Fitting a nanobody to a Micromonospora globin

How does a binder grip a surface where greasy side chains lie among charged groups and exposed backbone? That is the problem posed by this site on a globin from Micromonospora, made of helices and adjoining loops. Covering nonpolar surface is generally favorable, but a polar group that loses its water needs a new hydrogen-bond partner.

The target sequence is: MSVQEVVGQWLRLVVADAELSPYLIGVDLERLGAHLAAGLAAAVDGQPATDPWRGFGLSEEQHRRVVDYLAGVLWALDEPDDRIARARRAFAGEVGA

The starting nanobody (VHH) sequence is: QVQLQESGGGLVQPGGSLRLSCAASGFTVRLANMYWVRQAPEKGLEWVSTIWGRSGNIYYKDSVKGRFTVSRDNAKNTLYLQMNSLKPEDAAQYYCAAIIVTPDGIRNYRGQGTQVTVSS

This is the structural model for those sequences.
């Protein structure tokens, strides 16, 4: 599955979350999706990545849940644990690192 | 072409009621996730309520539970917000919004809004 398809599944999970989906109202989702795909591709290849979610005003707990959705998509695709861990660090660790 | 048009706002005293309408075109309201959000001056958007298209499940922000009721009229393709027991903190520009998931992607839409003013 391509990074674009992973991000599509990721955004569908966020949209299906009643607490998180209101944050997407008014957002250019094609642009967000492209930025997320670029970040994910860089992260799984060990390259520097930025986290587009940082500009949304999510709480720490909400942000963690967004990243958990990504990890769940990757896990369901049988991605290796080290690739999932890199993806998590790229989207979660940049706030605290 | 998707359009959302809110109406029904106005000036009301505390404890009063208003019914907002959101007329939709370009998609079927019953099949979309629909939202009411509001914005007071110099504040961000605040979520008020959600109605999910497939299930019809309705969710409310805690502070409006029991006072606000979302409904829809599928024949008119219109979403409603009945607001009772209005308080000064409910004063805001109210928007209806839609997030539409298609095979091609996820799209969101928001109307121009309608103003609700609550004053004694």

Residues are numbered sequentially along each chain, without an antibody numbering scheme, and CDR1, CDR2 and CDR3 are the nanobody's variable loops. All structures, and all verdicts on whether binding rises, falls or holds, are computed rather than measured. Each mutant in this ranked series is compared with the parent sequence, meaning the best design up to that point.

Is the V101W mutant a better binder than the parent sequence? No, it is predicted to be a poorer one. Val101 in CDR3 rests against the target's helical residues Arg12 and Val15. With tryptophan there, the complex cannot be modelled reliably. The indole ring may be too bulky to lie against this helix, and valine stays.

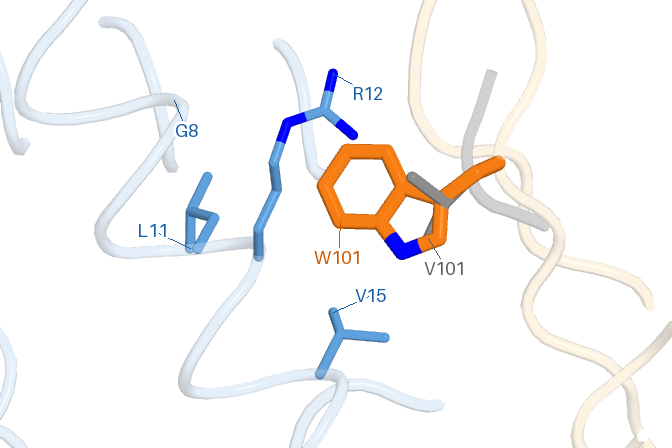
V101W beside target Gly8, Leu11, Arg12 and Val15, with the old side chain in gray, the new one in orange and target residues in blue. Throughout, dashed lines are the polar contacts of just the one model drawn; the discussion ignores those that don't recur across predictions.

Is it true that R107V makes the nanobody bind more poorly? No, predicted binding is comparable. Neither arginine nor valine at this CDR3 position keeps a lasting contact with the target, which may explain the tolerance. The binder's Val101 loses its contact with target Arg12 at no evident cost. The mutation is not carried forward.

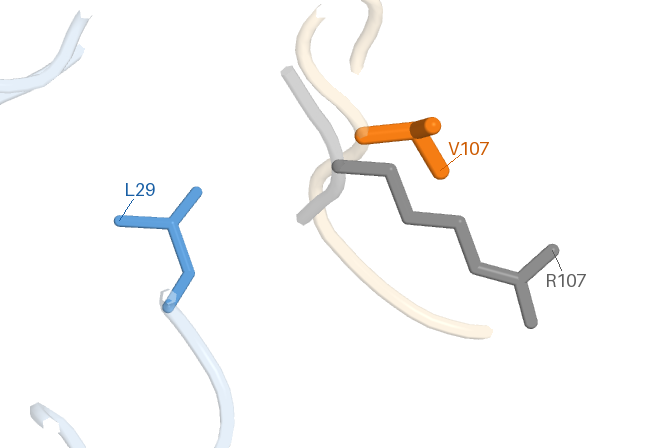
R107V, shown with target Leu29.

Is the I106R mutant a poorer binder than the parent sequence? Yes, it is predicted to be far poorer. Ile106 in CDR3 nestles among target Leu11, Arg12, Val15 and Leu29, whereas the mutant has no dependable placement. Arginine would bring a positive charge into a largely nonpolar patch beside another arginine, a likely mismatch. Isoleucine is retained.

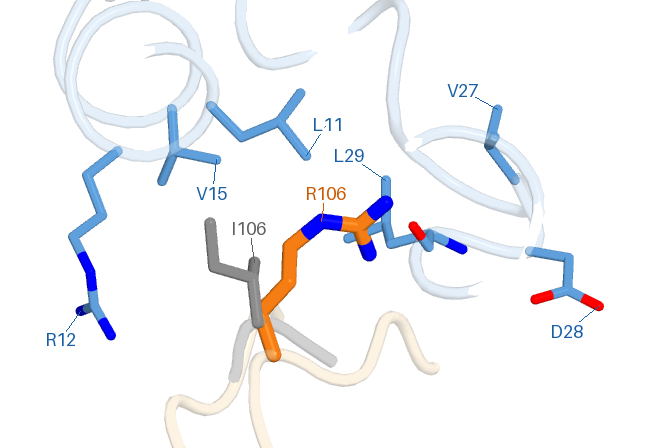
I106R laid onto the parent's pose, with target Leu11, Arg12, Val15, Val27, Asp28 and Leu29.

Is N33L likely to harm binding? Yes, the predicted harm is large. Asn33 in CDR1 only grazes target Val15, and the leucine mutant yields no trustworthy model of the complex. So light a contact does not explain the loss, though the position may need a compact polar side chain. Asparagine stays.

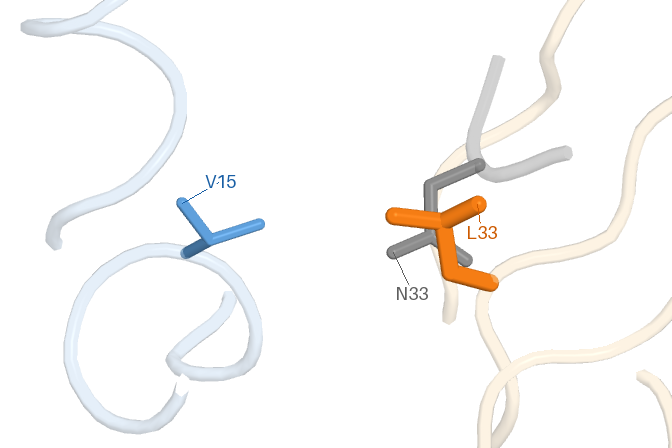
N33L, shown with target Val15.

What does N108L do to affinity? It has no discernible effect on computed affinity. Asn108 in CDR3 hydrogen-bonds to the backbone of target Leu24 and Val27 and leans on target Ile25. Leucine cannot form those bonds and instead lies against target Leu24 and Leu29. Nonpolar contact plausibly makes up for the lost bonds, and the parent sequence stands.

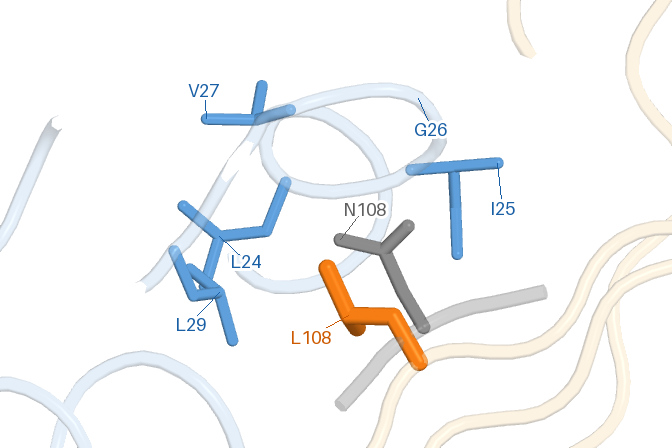
N108L beside target Leu24, Ile25, Gly26, Val27 and Leu29.

Does W52F give a better binder than the parent sequence? Yes, it is predicted to be far better. Trp52 in CDR2 covers target Ala16 and Ala18, and phenylalanine covers the same residues, so the contacts alone do not account for the gain. A smaller nonpolar ring may settle more easily over these short side chains. W52F enters the parent sequence.

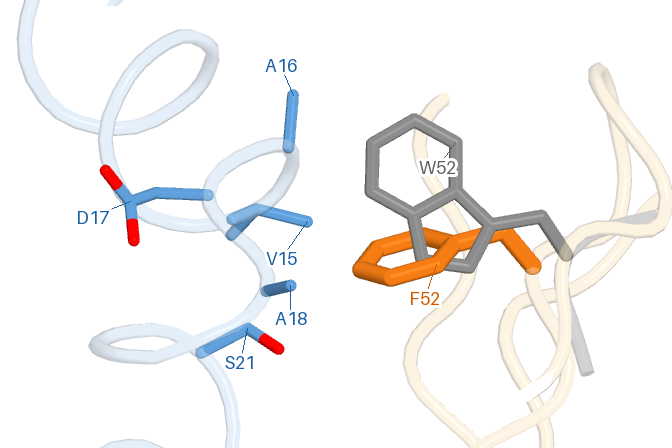
W52F beside target Val15, Ala16, Asp17, Ala18 and Ser21.

Would a colleague be right to expect weaker binding from N33F? Yes, predicted binding is much weaker. In the current parent, Asn33 hydrogen-bonds to the backbone of target Val15. Phenylalanine trades that bond for contact with target Val15 and Ala16, while the binder's Phe52 gains contact with target Asp17. Since leucine also fares badly, the polar amide probably matters more than added nonpolar surface, and it is kept.

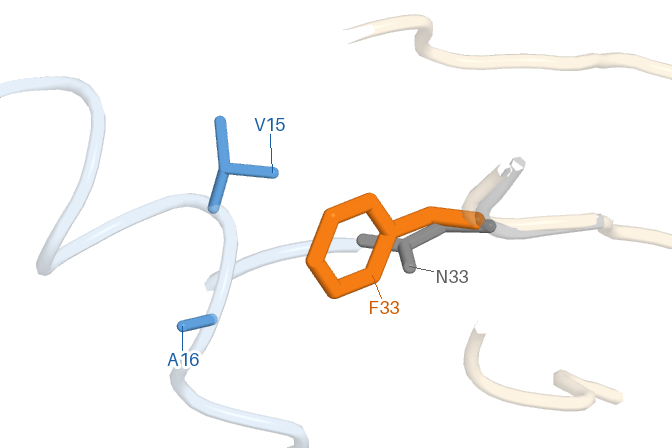
N33F, shown with target Val15 and Ala16.

Is the T50S mutant a poorer binder than the parent sequence? No, it is predicted to be a better one. Threonine and serine at this CDR2 position both just brush target Pro22, and elsewhere the binder's Asn108 loses a contact with target Gly26. Serine keeps the hydroxyl and sheds a methyl group, but the contacts do not show why that helps. T50S is carried forward with W52F.

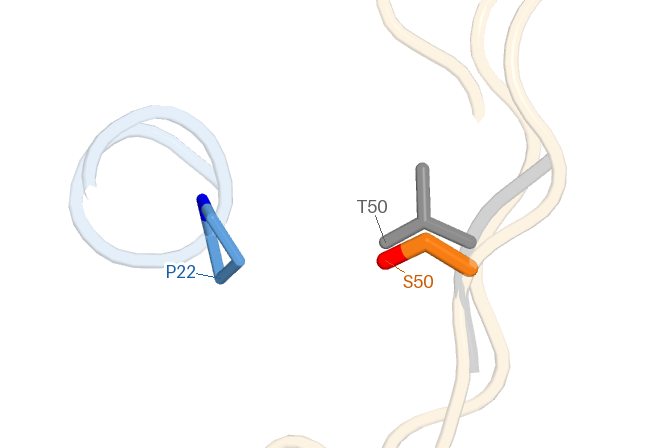
T50S, shown with target Pro22.

Is I106V likely to be harmful? Yes, binding is expected to weaken. Ile106 reaches target Leu11, Arg12, Val15 and Leu29, while valine, one carbon shorter, reaches only Val15 and Leu29. Together with the arginine result, this suggests that the patch needs a side chain both nonpolar and long enough to span it. Isoleucine stays.

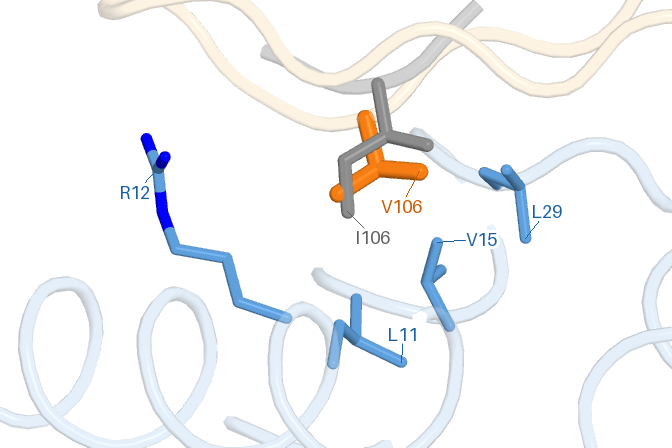
I106V beside target Leu11, Arg12, Val15 and Leu29.

How does I99E affect affinity? Predicted affinity falls sharply. Ile99 in CDR3 sits against target Val15 and Leu24. The glutamate mutant is modelled in a different pose, where the new side chain meets target Leu13. Burying a carboxylate against the original nonpolar partners would be costly, which may explain the shift. The mutation is dropped.

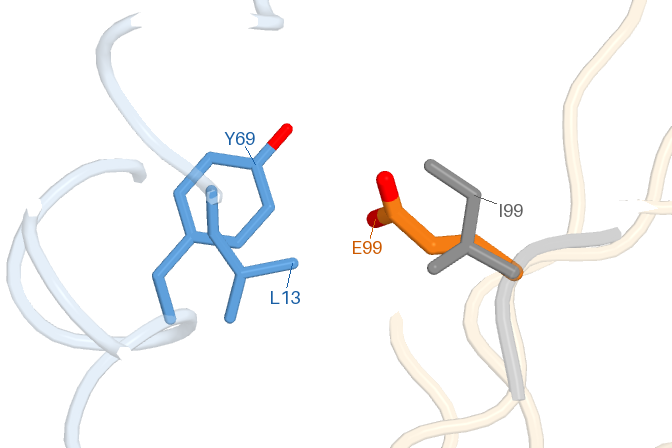
I99E with the parent laid onto the mutant's pose, showing target Leu13 and Tyr69.

Is the F52Y mutant a better binder than the parent sequence? No, it is predicted to be far poorer. Phe52 lies across target Ala16, Asp17 and Ala18. Tyrosine keeps only Ala18 of these and forms a hydrogen bond to target Ser21. Accommodating the hydroxyl may draw the ring out of its seat, so a new hydrogen bond need not be a net gain. Phenylalanine remains.

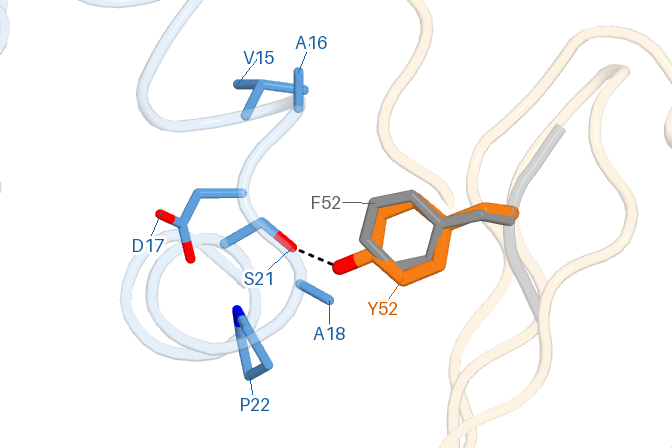
F52Y beside target Val15, Ala16, Asp17, Ala18, Ser21 and Pro22.

Is it true that Y35V weakens binding? Yes, and the predicted loss is large. Tyr35 in CDR1 hydrogen-bonds to target Ser21 and presses against target Pro22 and Ile25. No convincing bound arrangement emerges for valine, which lacks the hydroxyl and is probably too short to replace the ring. Tyrosine is kept.

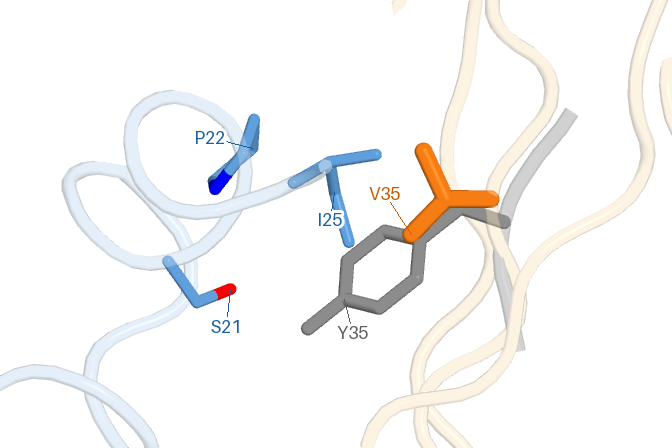
Y35V beside target Ser21, Pro22 and Ile25.

Is the N108S mutant a poorer binder than the parent sequence? No, it is computed to be a better one. In this parent, Asn108 hydrogen-bonds to the backbone of target Leu24, Gly26 and Val27 and touches target Ile25 and Leu29. Serine keeps the bonds to Leu24 and Gly26 and the contact with Leu29. Target Ile25 now meets the binder's Ala97 and loses its framework partner Val37. The shorter side chain may let this target loop settle more comfortably while preserving backbone bonds that leucine gives up. N108S joins the parent sequence.

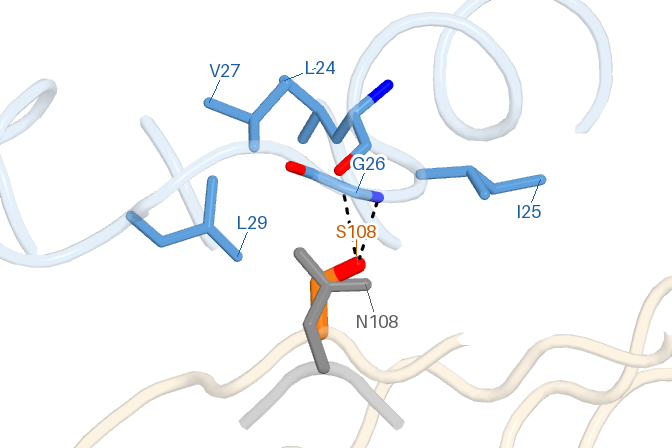
N108S beside target Leu24, Ile25, Gly26, Val27 and Leu29.

Is R30Y likely to harm binding? No, it is predicted to be neutral. Neither arginine nor tyrosine at this CDR1 position engages the target consistently, so exchanging a charge for an aromatic ring presumably leaves the interface alone. The parent sequence is unchanged.

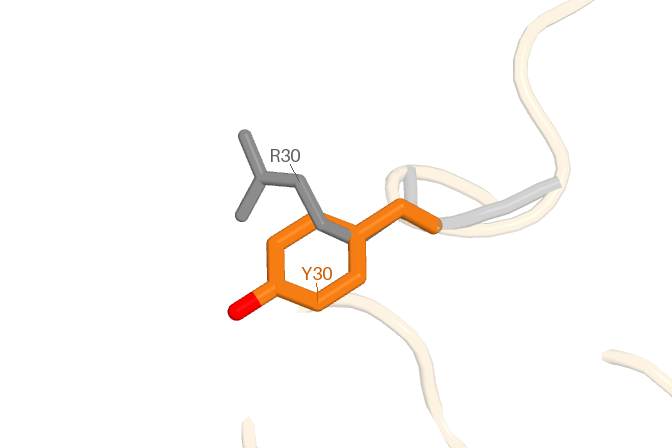
R30Y, with no target residue near enough to be drawn.

What is the effect of I99T on affinity? Computed affinity decreases greatly. Ile99 contacts target Val15 and Leu24, but the threonine mutant cannot be placed with confidence. Threonine is branched like isoleucine, yet shorter and polar. As both it and glutamate fare badly, the position appears to need nonpolar bulk, and simply avoiding charge is not enough. Isoleucine is retained.

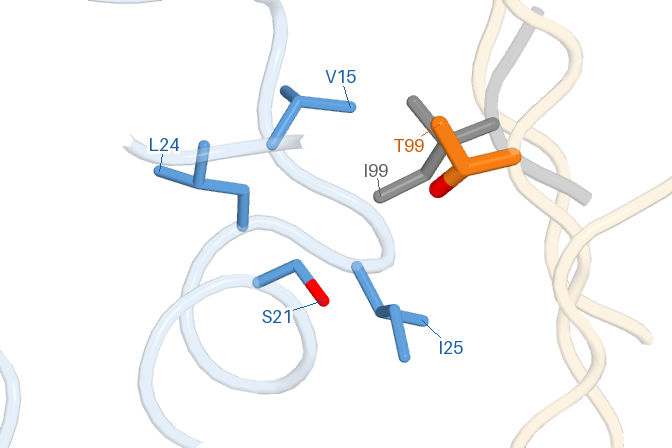
I99T beside target Val15, Ser21, Leu24 and Ile25.

Does G105A make a better binder than the parent sequence? No, the two are predicted to be on par. Glycine and alanine at this CDR3 position both skim target Arg12. The binder's Pro103 gains a backbone hydrogen bond to that arginine, while its Ile106 loses contact with target Val15. These changes may cancel, and glycine stays.

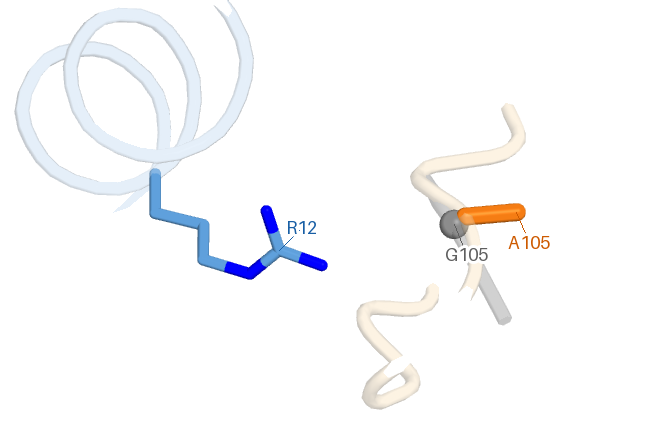
G105A, shown with target Arg12.

Would a colleague be right to think that F52M binds more poorly? No, modelled binding is comparable. Methionine covers target Ala16 and Ala18 just as Phe52 does, so an aromatic ring seems unnecessary. Both side chains are nonpolar and lack tryptophan's bulk and tyrosine's hydroxyl, which may be what counts here. The parent sequence keeps phenylalanine.

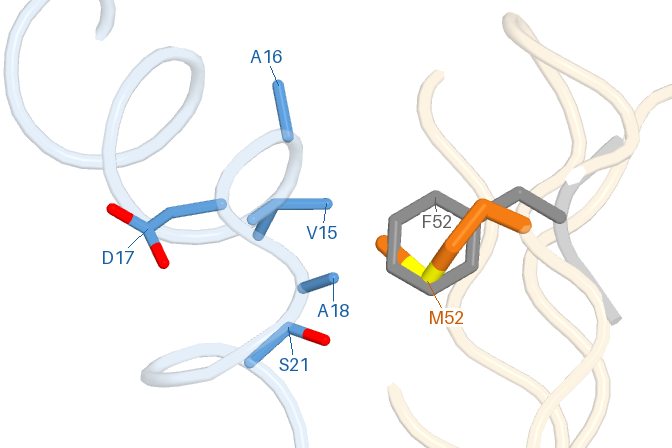
F52M beside target Val15, Ala16, Asp17, Ala18 and Ser21.

Is the G105E mutant a poorer binder than the parent sequence? No, it is predicted to be equivalent. Despite its negative charge, glutamate has only the glancing contact with target Arg12 that glycine has. Elsewhere in the binder, Pro103 gains a backbone hydrogen bond to target Arg12, Arg107 forms a salt bridge with target Glu30, and Ile106 loses target Val15. The polar gains may merely offset the lost packing, and the mutation is not kept.

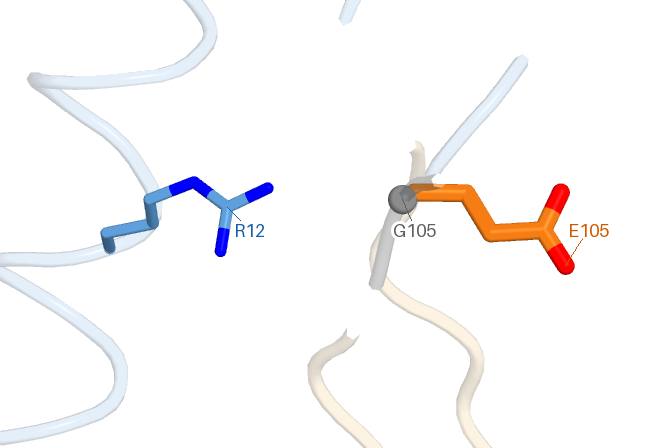
G105E, shown with target Arg12.

Is T102Q likely to be harmful? No, its expected effect on binding is neutral. Thr102 in CDR3 makes a backbone hydrogen bond to target Arg12, whereas glutamine only brushes that residue. The bond therefore seems dispensable, but with no predicted gain, threonine stays.

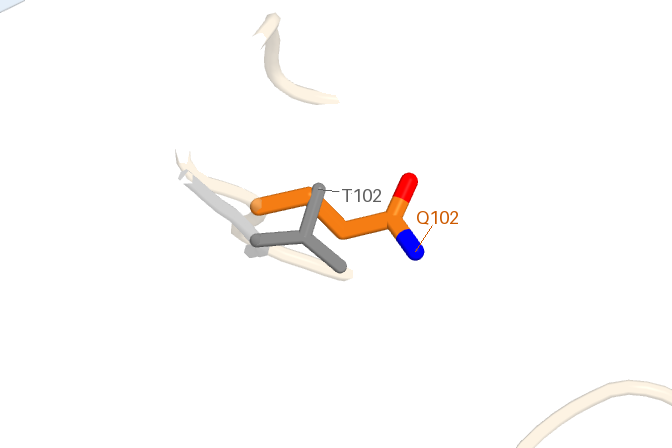
T102Q, with no target residue close enough to be shown.

The best design of the series carries T50S, W52F and N108S. It is predicted to bind far better than the starting nanobody, and its interface is modelled with confidence.

Its sequence is: QVQLQESGGGLVQPGGSLRLSCAASGFTVRLANMYWVRQAPEKGLEWVSSIFGRSGNIYYKDSVKGRFTVSRDNAKNTLYLQMNSLKPEDAAQYYCAAIIVTPDGIRSYRGQGTQVTVSS

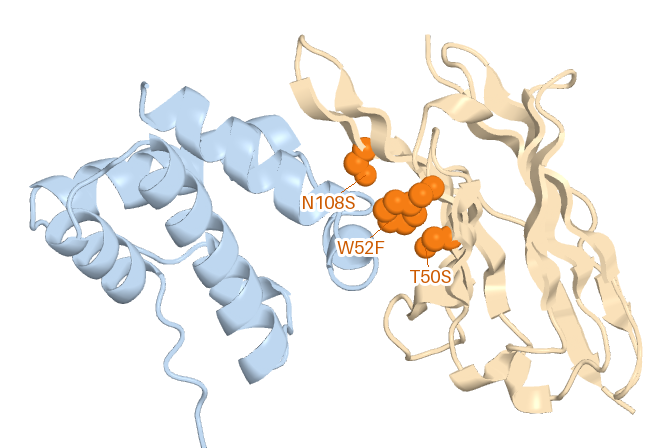
The whole final complex, with the target in pale blue, the binder in pale orange and the side chains changed by T50S, W52F and N108S as orange spheres.

What, then, does this target want from a binder? The predictions favor nonpolar CDR3 side chains of well-matched size: Ile99 against target Val15 and Leu24, Ile106 across target Leu11, Arg12, Val15 and Leu29, and a compact Val101 beside target Arg12. In CDR2 they favor phenylalanine or methionine at position 52, over target Ala16 and Ala18, and serine over threonine at position 50. The binder's Trp47, Tyr59 and Ala97 also contact the target, but no mutant tests them.

Around this nonpolar contact, the predictions favor well-placed hydrogen bonds from the binder: Asn33 to the backbone of target Val15, Tyr35 to target Ser21, and Ser108 to the backbone of target Leu24 and Gly26. The substitutions tried at binder positions 30, 102, 105 and 107 make little predicted difference. What the predictions advise against in the binder is charge or polarity at 99, a charged or shorter side chain at 106, tryptophan at 101, tryptophan or tyrosine at 52, a greasy replacement for Asn33, and a small nonpolar residue in place of Tyr35.